# Interface edits in a nanobody designed against a DUF3299 protein

Target, a DUF3299 domain-containing protein from Acetobacteraceae: MTARMAAMFGLVLVAAGAAAAQEGELWEPATTTAMAITGRVTFAPDRITFGNRASLPLEPAGEIPNFRAEGQRVTAALYRVTEPANPVLLRGSRLCAQGRPVRAIVVWQPPPIGAAPPGPSRAMAAFSSQTTPQEAEAAGSCGTFHYEVPQPRGPR

Starting nanobody (VHH) binder: QVQLVESGGGLVQPGGSLRLSCAASGFTINKATMYWVRQAPGKGPEWLSHMAAGTDDTKYTDSVKGRFTISRDNAKNTLYLQMNSLKPDDTAVYYCVAYLLLPSFGTYWGQGTQVTVSS

A model of the two together, with the target as the first chain:
Amino acid sequence: MTARMAAMFGLVLVAAGAAAAQEGELWEPATTTAMAITGRVTFAPDRITFGNRASLPLEPAGEIPNFRAEGQRVTAALYRVTEPANPVLLRGSRLCAQGRPVRAIVVWQPPPIGAAPPGPSRAMAAFSSQTTPQEAEAAGSCGTFHYEVPQPRGPR
Amino acid sequence: QVQLVESGGGLVQPGGSLRLSCAASGFTINKATMYWVRQAPGKGPEWLSHMAAGTDDTKYTDSVKGRFTISRDNAKNTLYLQMNSLKPDDTAVYYCVAYLLLPSFGTYWGQGTQVTVSS
């Protein structure tokens, strides 16, 4: 299909750039830091939206094999912030120190903790550096935030 | 494209056994946290068991612990649920669910397979 436009004006074009739907995954904060700063996050490969509706545009930038986080090695997903910024978030907070734009977000799946049956865990680290980080505490790290994905209500 | 296809459901008597399969395509099954979920008529989904991405770590809900076993075969890119000592309360549609970050971000569900445990 070579059509440039969907029939629905002002709503959506289904661009060939992203394979997944644009609705995103809902992340409930699982730590005091995430609760205080980001609140509930909506994460999609092309945009992260925070609890106060501020957002950052993203572009997938591949994987980081053997990314070091919390004493473990994980395969993490790297996202570049295509318009670097450090927006004001909950309670006047920011992801990075004032004057340092967020340039990258790294996301991984920490092992689930506890019995069951929670949804999967998500973690992210924000960075003000363009250098691909090899660990959550690399130079330019602005912090690490933890979330739980609510269990879906059923198949779509 | 990511797909999950369950099979192995059917009608079985109480005390019987079934093995469910979930064939995955479009990603390497070891890269996802994989769940088995069931939904009985008139009930919300019950998340039964999972295997964490990149490990052999498994967890089970109490109602199936000791009777059900989750496993995966990376060479066949397939997740399994061995179900033993089946009870009428196990009657449900069983779904395979994948939580992916890579290569395709998202939560993916299979179509489900019906398991009916009845005398």
């Amino acid at each position: 299909m070579t059509a440039r436009m969907a029939a629905m004006f002002g709503l959506v074009l289904v661009a060939a750039g992203a394979a997944a739907a644009q609705e995103g995954e809902l992340w409930e904060p699982a730590t005091t830091t995430a609760m205080a700063i980001t609140g509930r996050v909506t994460f999609a490969p092309d945009r992260i939206t925070f609890g106060n509706r501020a957002s950052l545009p993203l572009e997938p930038a591949g994987e980081i094999p053997n990314f070091r986080a919390e004493g473990q090695r994980v395969t993490a997903a790297l996202y570049r912030v295509t318009e670097p910024a450090n927006p004001v978030l909950l309670r006047g907070s920011r992801l990075c120190a004032q004057g340092r734009p967020v340039r990258a977000i790294v996301v991984w799946q920490p092992p689930p903790i506890g019995a069951a049956p929670p949804g999967p865990s998500r973690a992210m680290a924000a960075f003000s550096s363009q250098t691909t980080p090899q660990e959550a505490e690399a130079a330019g790290s602005c912090g690490t935030f933890h979330y739980e994905v609510p269990q879906p209500r059923g198949p779509r | 494209q990511v797909q999950l296809v369950e099979s192995g459901g059917g009608l079985v008597q109480p005390g019987g056994s079934l093995r469910l399969s979930c064939a995955a395509s479009g990603f390497t099954i070891n890269k996802a946290t994989m769940y088995w979920v069931r939904q009985a008529p008139g009930k919300g989904p019950e998340w039964l068991s999972h295997m964490a991405a990149g490990t052999d770590d498994t967890k089970y809900t109490d109602s199936v612990k000791g009777r059900f076993t989750i496993s995966r075969d990376n060479a066949k890119n397939t997740l399994y649920l061995q179900m033993n000592s089946l009870k009428p309360d196990d009657t449900a549609v069983y779904y395979c669910v994948a939580y992916l970050l890579l290569p395709s971000f998202g939560t993916y569900w299979g179509q489900g397979t019906q398991v009916t445990v009845s005398s």

The target site combined strand residues, including Glu25, Phe43, Glu63, Ala77 and Arg122, with proline-rich loops spanning Gln109–Pro120 and Val149–Pro155. Numbering is sequential along each chain, not an antibody scheme. All structures and binding changes were computed, not measured.

1. With CDR3 edits p.Leu101Val, p.Pro103Arg and p.Phe105Leu, the binder was predicted to fall far behind the starting design. Originally, binder Leu101 lay against target Val107, Trp108, Gln109 and Arg122, Phe105 met target Glu25, Phe43 and Pro45, and Pro103 had no stable partner. The variant could not be placed reliably, leaving the cause unresolved.

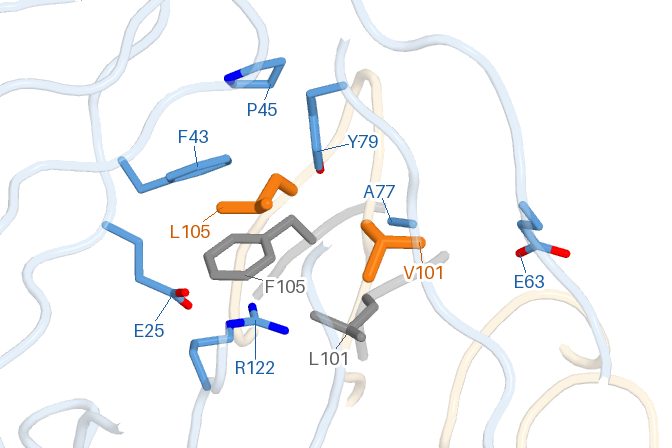
Binder edits p.Phe105Leu and p.Leu101Val (old side chains gray, new orange), with target residues including Glu25, Phe43 and Ala77 in blue. Only one of the repeated predictions is pictured each time, with dashes for its possible hydrogen bonds; the description keeps to bonds found in a majority of the models.

2. Modeling suggested that CDR3 edits p.Tyr99Pro, p.Leu102Asp and p.Phe105Asn greatly loosened binding. Binder Tyr99 had touched target Pro120, and Leu102 target Glu63 and Ala77. No dependable pose emerged, but aspartate near Glu63 could introduce repulsion, and asparagine offers little nonpolar surface for Phe43.

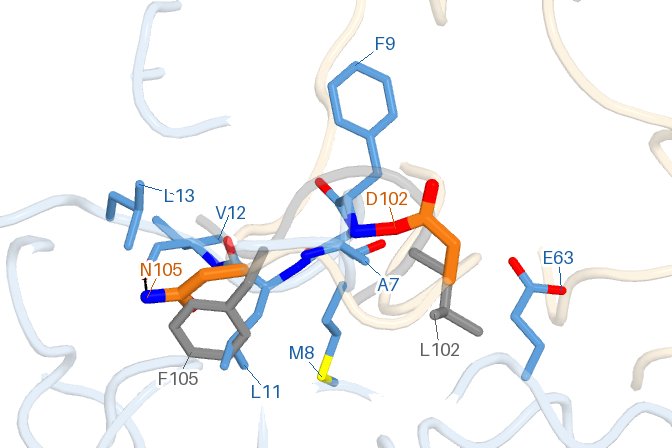
Edits p.Phe105Asn and p.Leu102Asp, with target Ala7–Leu13 and Glu63.

3. The CDR3 combination p.Tyr99Leu, p.Leu101Val and p.Phe105Leu seemed not to matter for predicted binding. Binder Leu99 reached target Gln109 and Arg122 as well as Pro120, Val101 met Ala77, and Leu105 retained Glu25 and Phe43. New backbone hydrogen bonds to target Arg122 perhaps offset the one lost between binder Tyr35 and target Pro118. The starting design was kept.

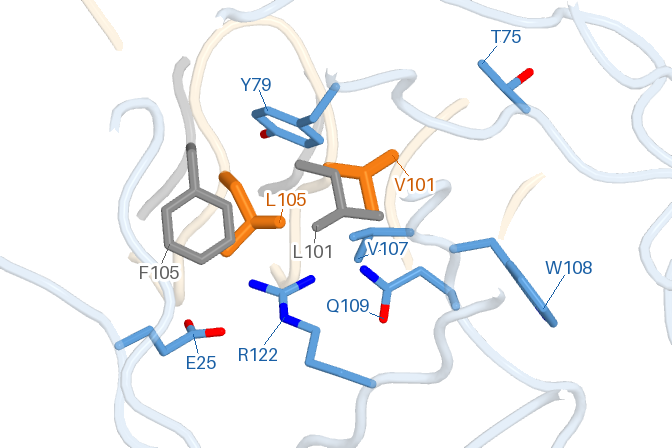
Edits p.Leu101Val and p.Phe105Leu, with target Glu25, Gln109 and Arg122.

4. Computationally, the binder carrying p.Tyr99Val and p.Phe105Leu bound far less favorably than the starting design. Both edits removed CDR3 aromatic rings, which had faced target Pro120 and Phe43, respectively. Lost packing was plausible, although the pose was too uncertain to show it.

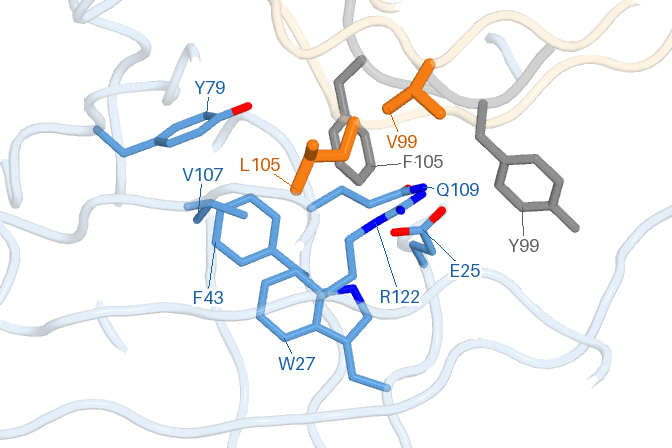
Edits p.Phe105Leu and p.Tyr99Val, with target Trp27, Phe43 and Gln109.

5. Combining p.Lys59Trp in CDR2 with p.Tyr99Ile and p.Leu101Trp in CDR3 put the binder far behind in the prediction. Binder Lys59 had only grazed target Gly114 and Ala115. Tryptophan may have crowded the surface Leu101 occupied, but without a reliable complex no edit could be singled out.

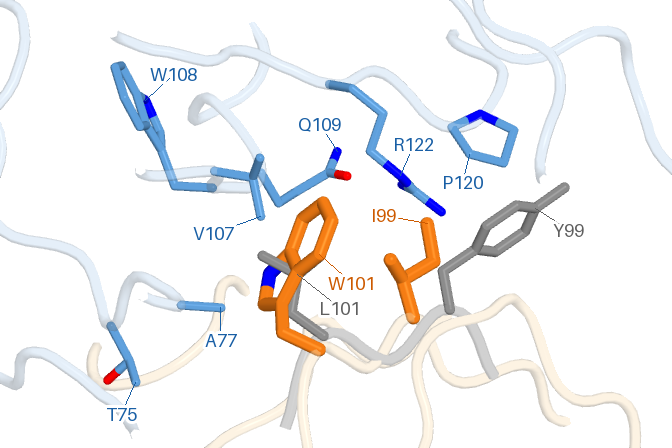
Edits p.Leu101Trp and p.Tyr99Ile, with target Val107, Trp108 and Pro120.

6. The calculations suggested that p.Tyr99Val with p.Leu101Val loosened binding. These edits shortened the CDR3 side chains facing target Pro120 and Val107–Gln109, possibly leaving gaps. The placement was again uncertain, and the starting design remained the best design so far.

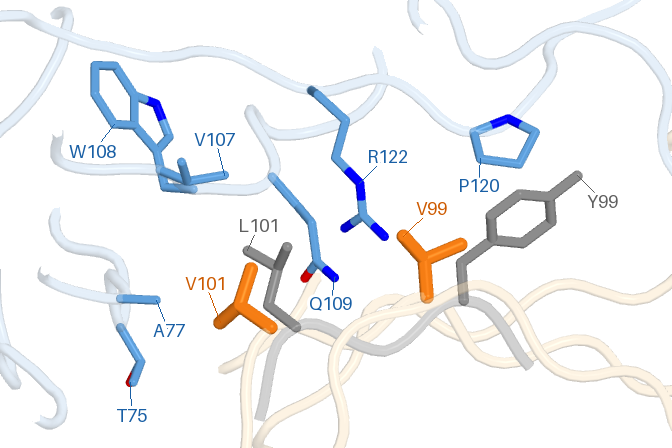
Edits p.Leu101Val and p.Tyr99Val, with target Val107, Gln109 and Pro120.

7. Together, p.His50Trp, p.Tyr99Val and p.Phe105Leu appeared to help predicted binding, and were carried forward. In a shifted pose, binder Trp50 in CDR2 kept histidine's contact with target Pro112. Val99 met target Gln109 and Pro120, while Leu105 met Glu25, Trp27, Phe43 and Val107. Only p.His50Trp distinguished this from variant 4, so it made the difference in this background, probably because a broad indole ring stacks well against proline.

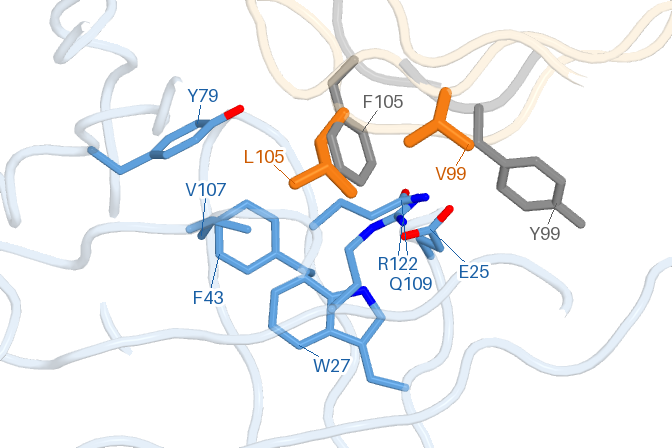
Edits p.Phe105Leu and p.Tyr99Val, with target Glu25, Phe43 and Gln109.

8. In computation, the binder carrying p.Pro103Arg in CDR3 bound more favorably than the best design so far, and replaced it. Proline had brushed target Pro45, Pro60 and Tyr79, whereas arginine found no lasting partner. Binder Leu101 gained contact with target Arg122, but Leu102 and Leu105 lost some packing. The contacts did not explain the gain; removing proline may have relaxed the loop.

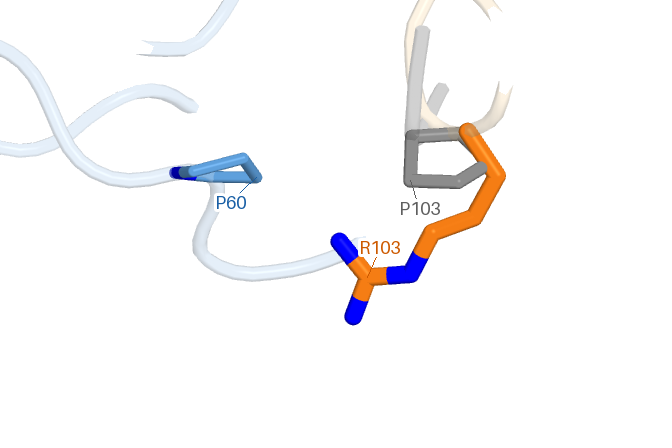
Edit p.Pro103Arg, with target Pro60.

9. With p.Thr33Met and p.Tyr35Leu in CDR1 and p.Leu101Tyr in CDR3, the binder was expected to trail the best design so far by a wide margin. Binder Met33 retained target Gln109, but Leu35 lost tyrosine's hydrogen bond to Gln109 and its packing against Pro120. Tyr101 met target Thr75 and Ala77 instead of Val107–Gln109 and Arg122, and lost a backbone hydrogen bond to Tyr79. Either set of losses could have contributed.

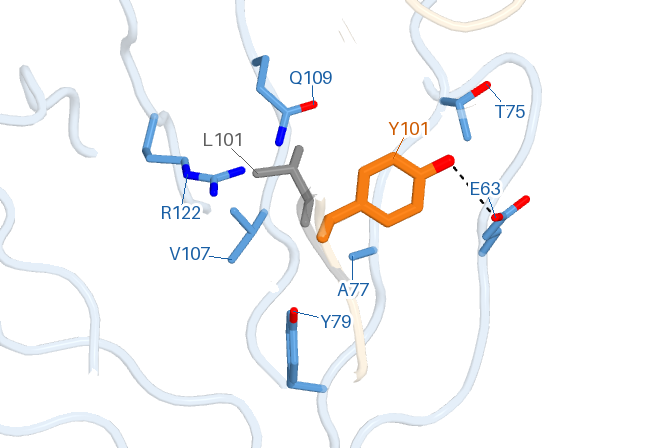
Edit p.Leu101Tyr, with target Thr75, Ala77 and Tyr79.

10. The modeled complex suggested that p.Trp50Leu in CDR2 loosened binding. Tryptophan had spanned target Pro111, Pro112 and Pro117; leucine reached only Pro111 and Ile113. Binder Tyr35 also exchanged target Pro120 for Pro112. As in variant 7, this proline-rich surface appeared to favor a large ring.

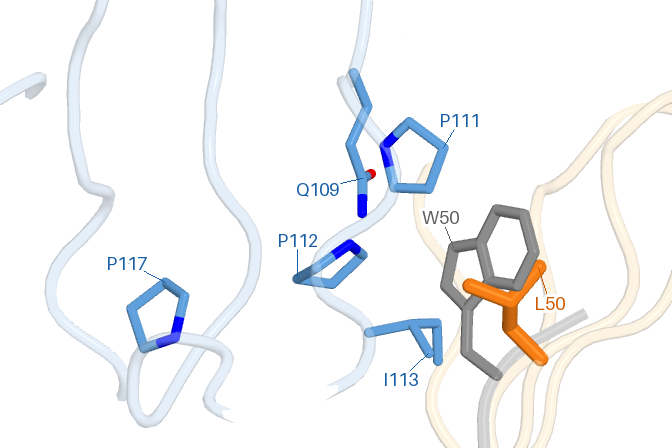
Edit p.Trp50Leu, with target Pro111, Pro112, Ile113 and Pro117.

11. The set p.Thr33Val, p.Thr55Gly and p.Ser104Leu seemed to improve predicted binding and was adopted. In CDR1, binder Val33 kept threonine's packing against target Gln109, with a methyl replacing the hydroxyl. Positions 55 (CDR2) and 104 (CDR3) made no persistent target contact before or after. Binder Arg103 reached target Pro60, and Leu101 traded Tyr79, Val107 and Trp108 for Ala77. No single edit could be credited.

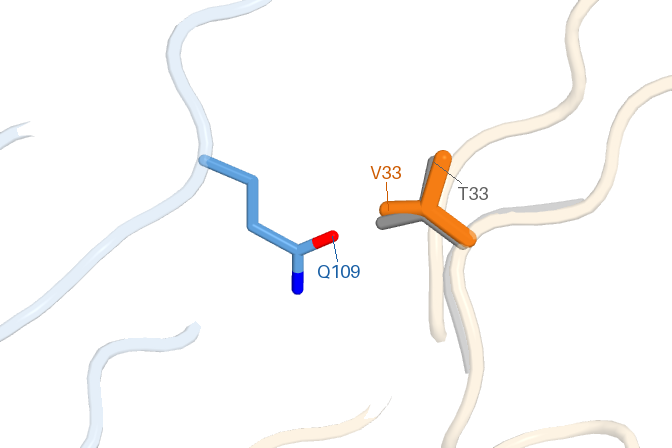
Edit p.Thr33Val, with target Gln109.

12. Computationally, the binder carrying p.Thr107Pro in CDR3 bound much less favorably than the best design so far. Binder Thr107 had hydrogen-bonded to target Glu25 through both backbone and side chain, and touched Gln151. Proline lacks both the amide hydrogen and the hydroxyl, a likely reason that no reliable pose was found.

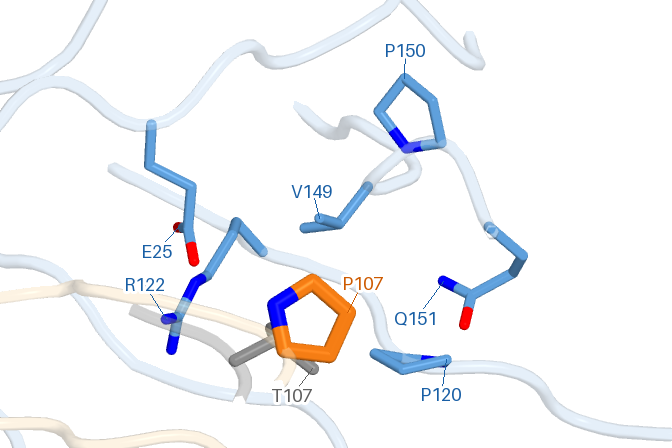
Edit p.Thr107Pro, with target Glu25, Arg122 and Gln151.

13. The CDR3 pair p.Leu101Ile and p.Gly106Ala was predicted to come out far behind. Binder Leu101 had rested against target Ala77, and the Gly106 backbone had hydrogen-bonded to target Arg122. Even a methyl group can restrict conformations open to glycine, but the pose was uncertain and the edits were not separated.

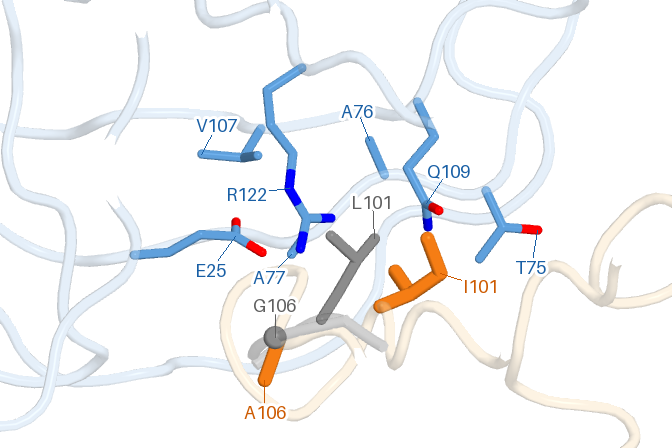
Edits p.Leu101Ile and p.Gly106Ala, overlaid on the earlier design's pose, with target Ala77 and Arg122.

14. Modeling indicated that CDR3 edits p.Val99Phe, p.Leu100Trp and p.Thr107Asn sharply loosened binding. Binder Val99 had adjoined target Gln109 and Pro120, the Leu100 backbone had bonded to Arg122, and Thr107 to Glu25. Added bulk or altered hydrogen bonding might have disturbed this arrangement; the variant's placement was too doubtful to tell.

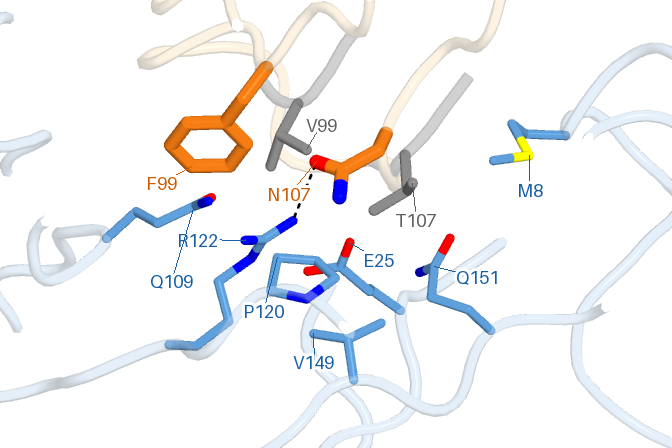
Edits p.Thr107Asn and p.Val99Phe, with target Glu25, Gln109 and Pro120.

15. The CDR3 edit p.Gly106Asp appeared to hurt predicted binding severely. Binder Asp106 lost glycine's backbone hydrogen bond to target Arg122 and formed no salt bridge in its place. The pose shifted, separating binder Tyr35 from target Pro120 and Trp50 from Pro117. Together with variant 13, this suggested little tolerance for a side chain here.

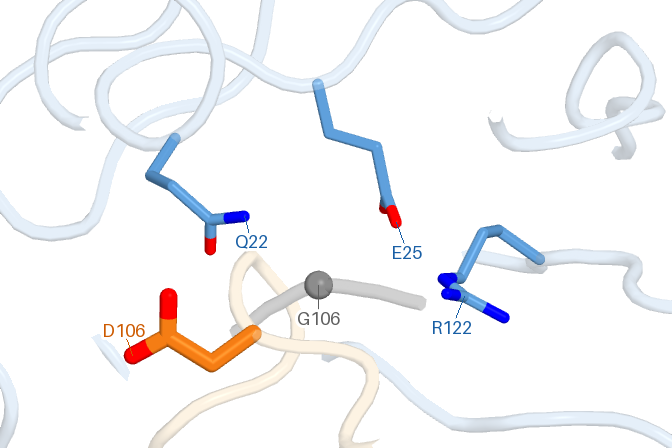
Edit p.Gly106Asp, with target Gln22, Glu25 and Arg122.

16. In computation, the binder carrying p.Tyr35Trp (CDR1) and p.Leu105Phe (CDR3) bound unfavorably compared with the best design so far. Binder Trp35 extended tyrosine's contact with target Pro120 to Pro112, Pro117 and Gly119, while Phe105 added target Trp27 and Pro45. However, binder Trp50 lost target Pro117, and Thr107 lost its backbone hydrogen bond to Glu25, which may have outweighed the extra packing.

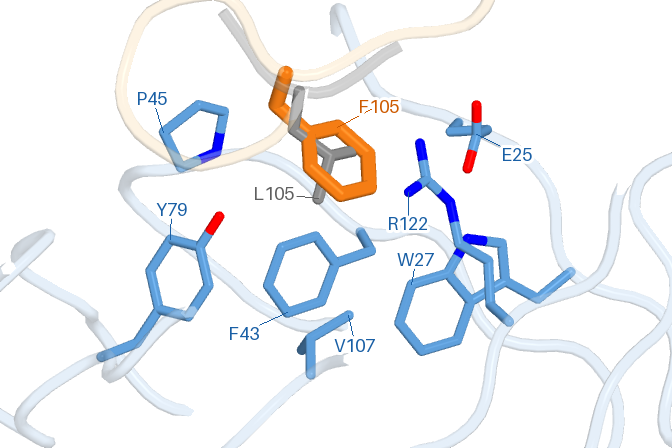
Edit p.Leu105Phe, with target Glu25, Trp27, Phe43 and Pro45.

17. With p.Tyr35Trp (CDR1) and p.Leu101Val (CDR3), the binder was predicted to come out ahead, and both edits were kept. Binder Trp35 again covered target Pro112, Pro117, Gly119 and Pro120, and Val101 preserved leucine's contact with Ala77. Unlike in variant 16, binder Thr107 kept its backbone bond to target Glu25. The indole plausibly suited the proline loop, though neither edit was tested alone.

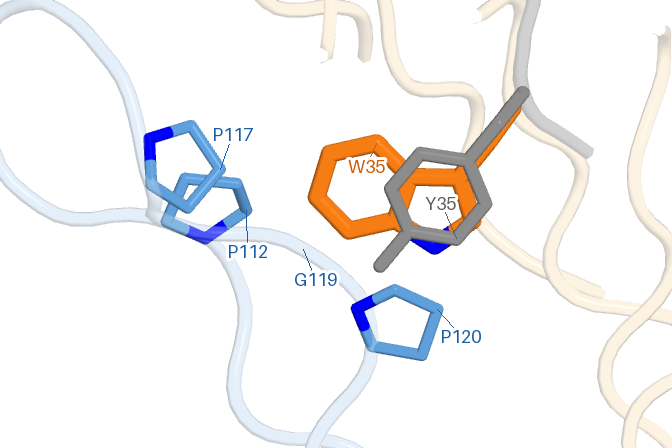
Edit p.Tyr35Trp, with target Pro112, Pro117, Gly119 and Pro120.

Variant 17 was the best overall, with a confidently modeled interface and predicted binding far better than at the start. It carried p.Thr33Val, p.Tyr35Trp, p.His50Trp, p.Thr55Gly, p.Tyr99Val, p.Leu101Val, p.Pro103Arg, p.Ser104Leu and p.Phe105Leu.

Final sequence: QVQLVESGGGLVQPGGSLRLSCAASGFTINKAVMWWVRQAPGKGPEWLSWMAAGGDDTKYTDSVKGRFTISRDNAKNTLYLQMNSLKPDDTAVYYCVAVLVLRLLGTYWGQGTQVTVSS

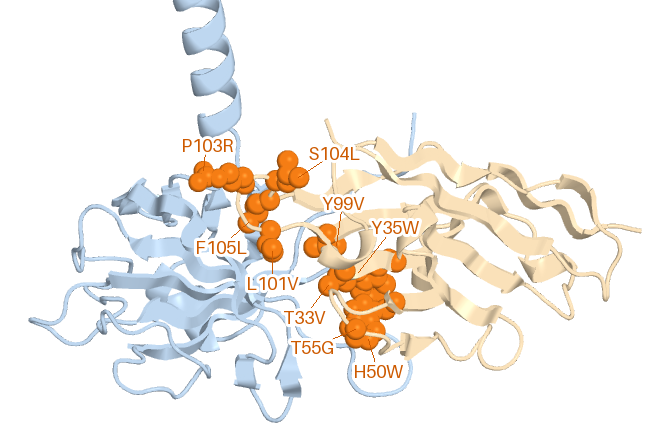
The final complex, with the target pale blue, the binder pale orange and side chains differing from the start as orange spheres.

Against this target, the predictions favored broad aromatic faces over the Pro111–Pro120 loop, supplied by binder Trp50, Trp35 and framework Trp47. Once Trp50 was present, they favored aliphatic side chains elsewhere: Val33 and Val99 at target Gln109, Val101 and Leu102 at Ala77, and Leu105 at Phe43. Arginine was preferred to proline at binder position 103. The polar anchors were binder Lys31 to target Glu63, Thr107 to Glu25, the Leu100 and Gly106 backbones to Arg122, and the Leu102 backbone to Tyr79.

The clearest edits to avoid in the predictions were leucine at binder position 50, aspartate at 106 and proline at 107. Large aromatics at 101 also fared poorly, though only in combinations. Additional contacts did not reliably help, particularly when the CDR3 hydrogen bonds to target Glu25 and Arg122 were disturbed.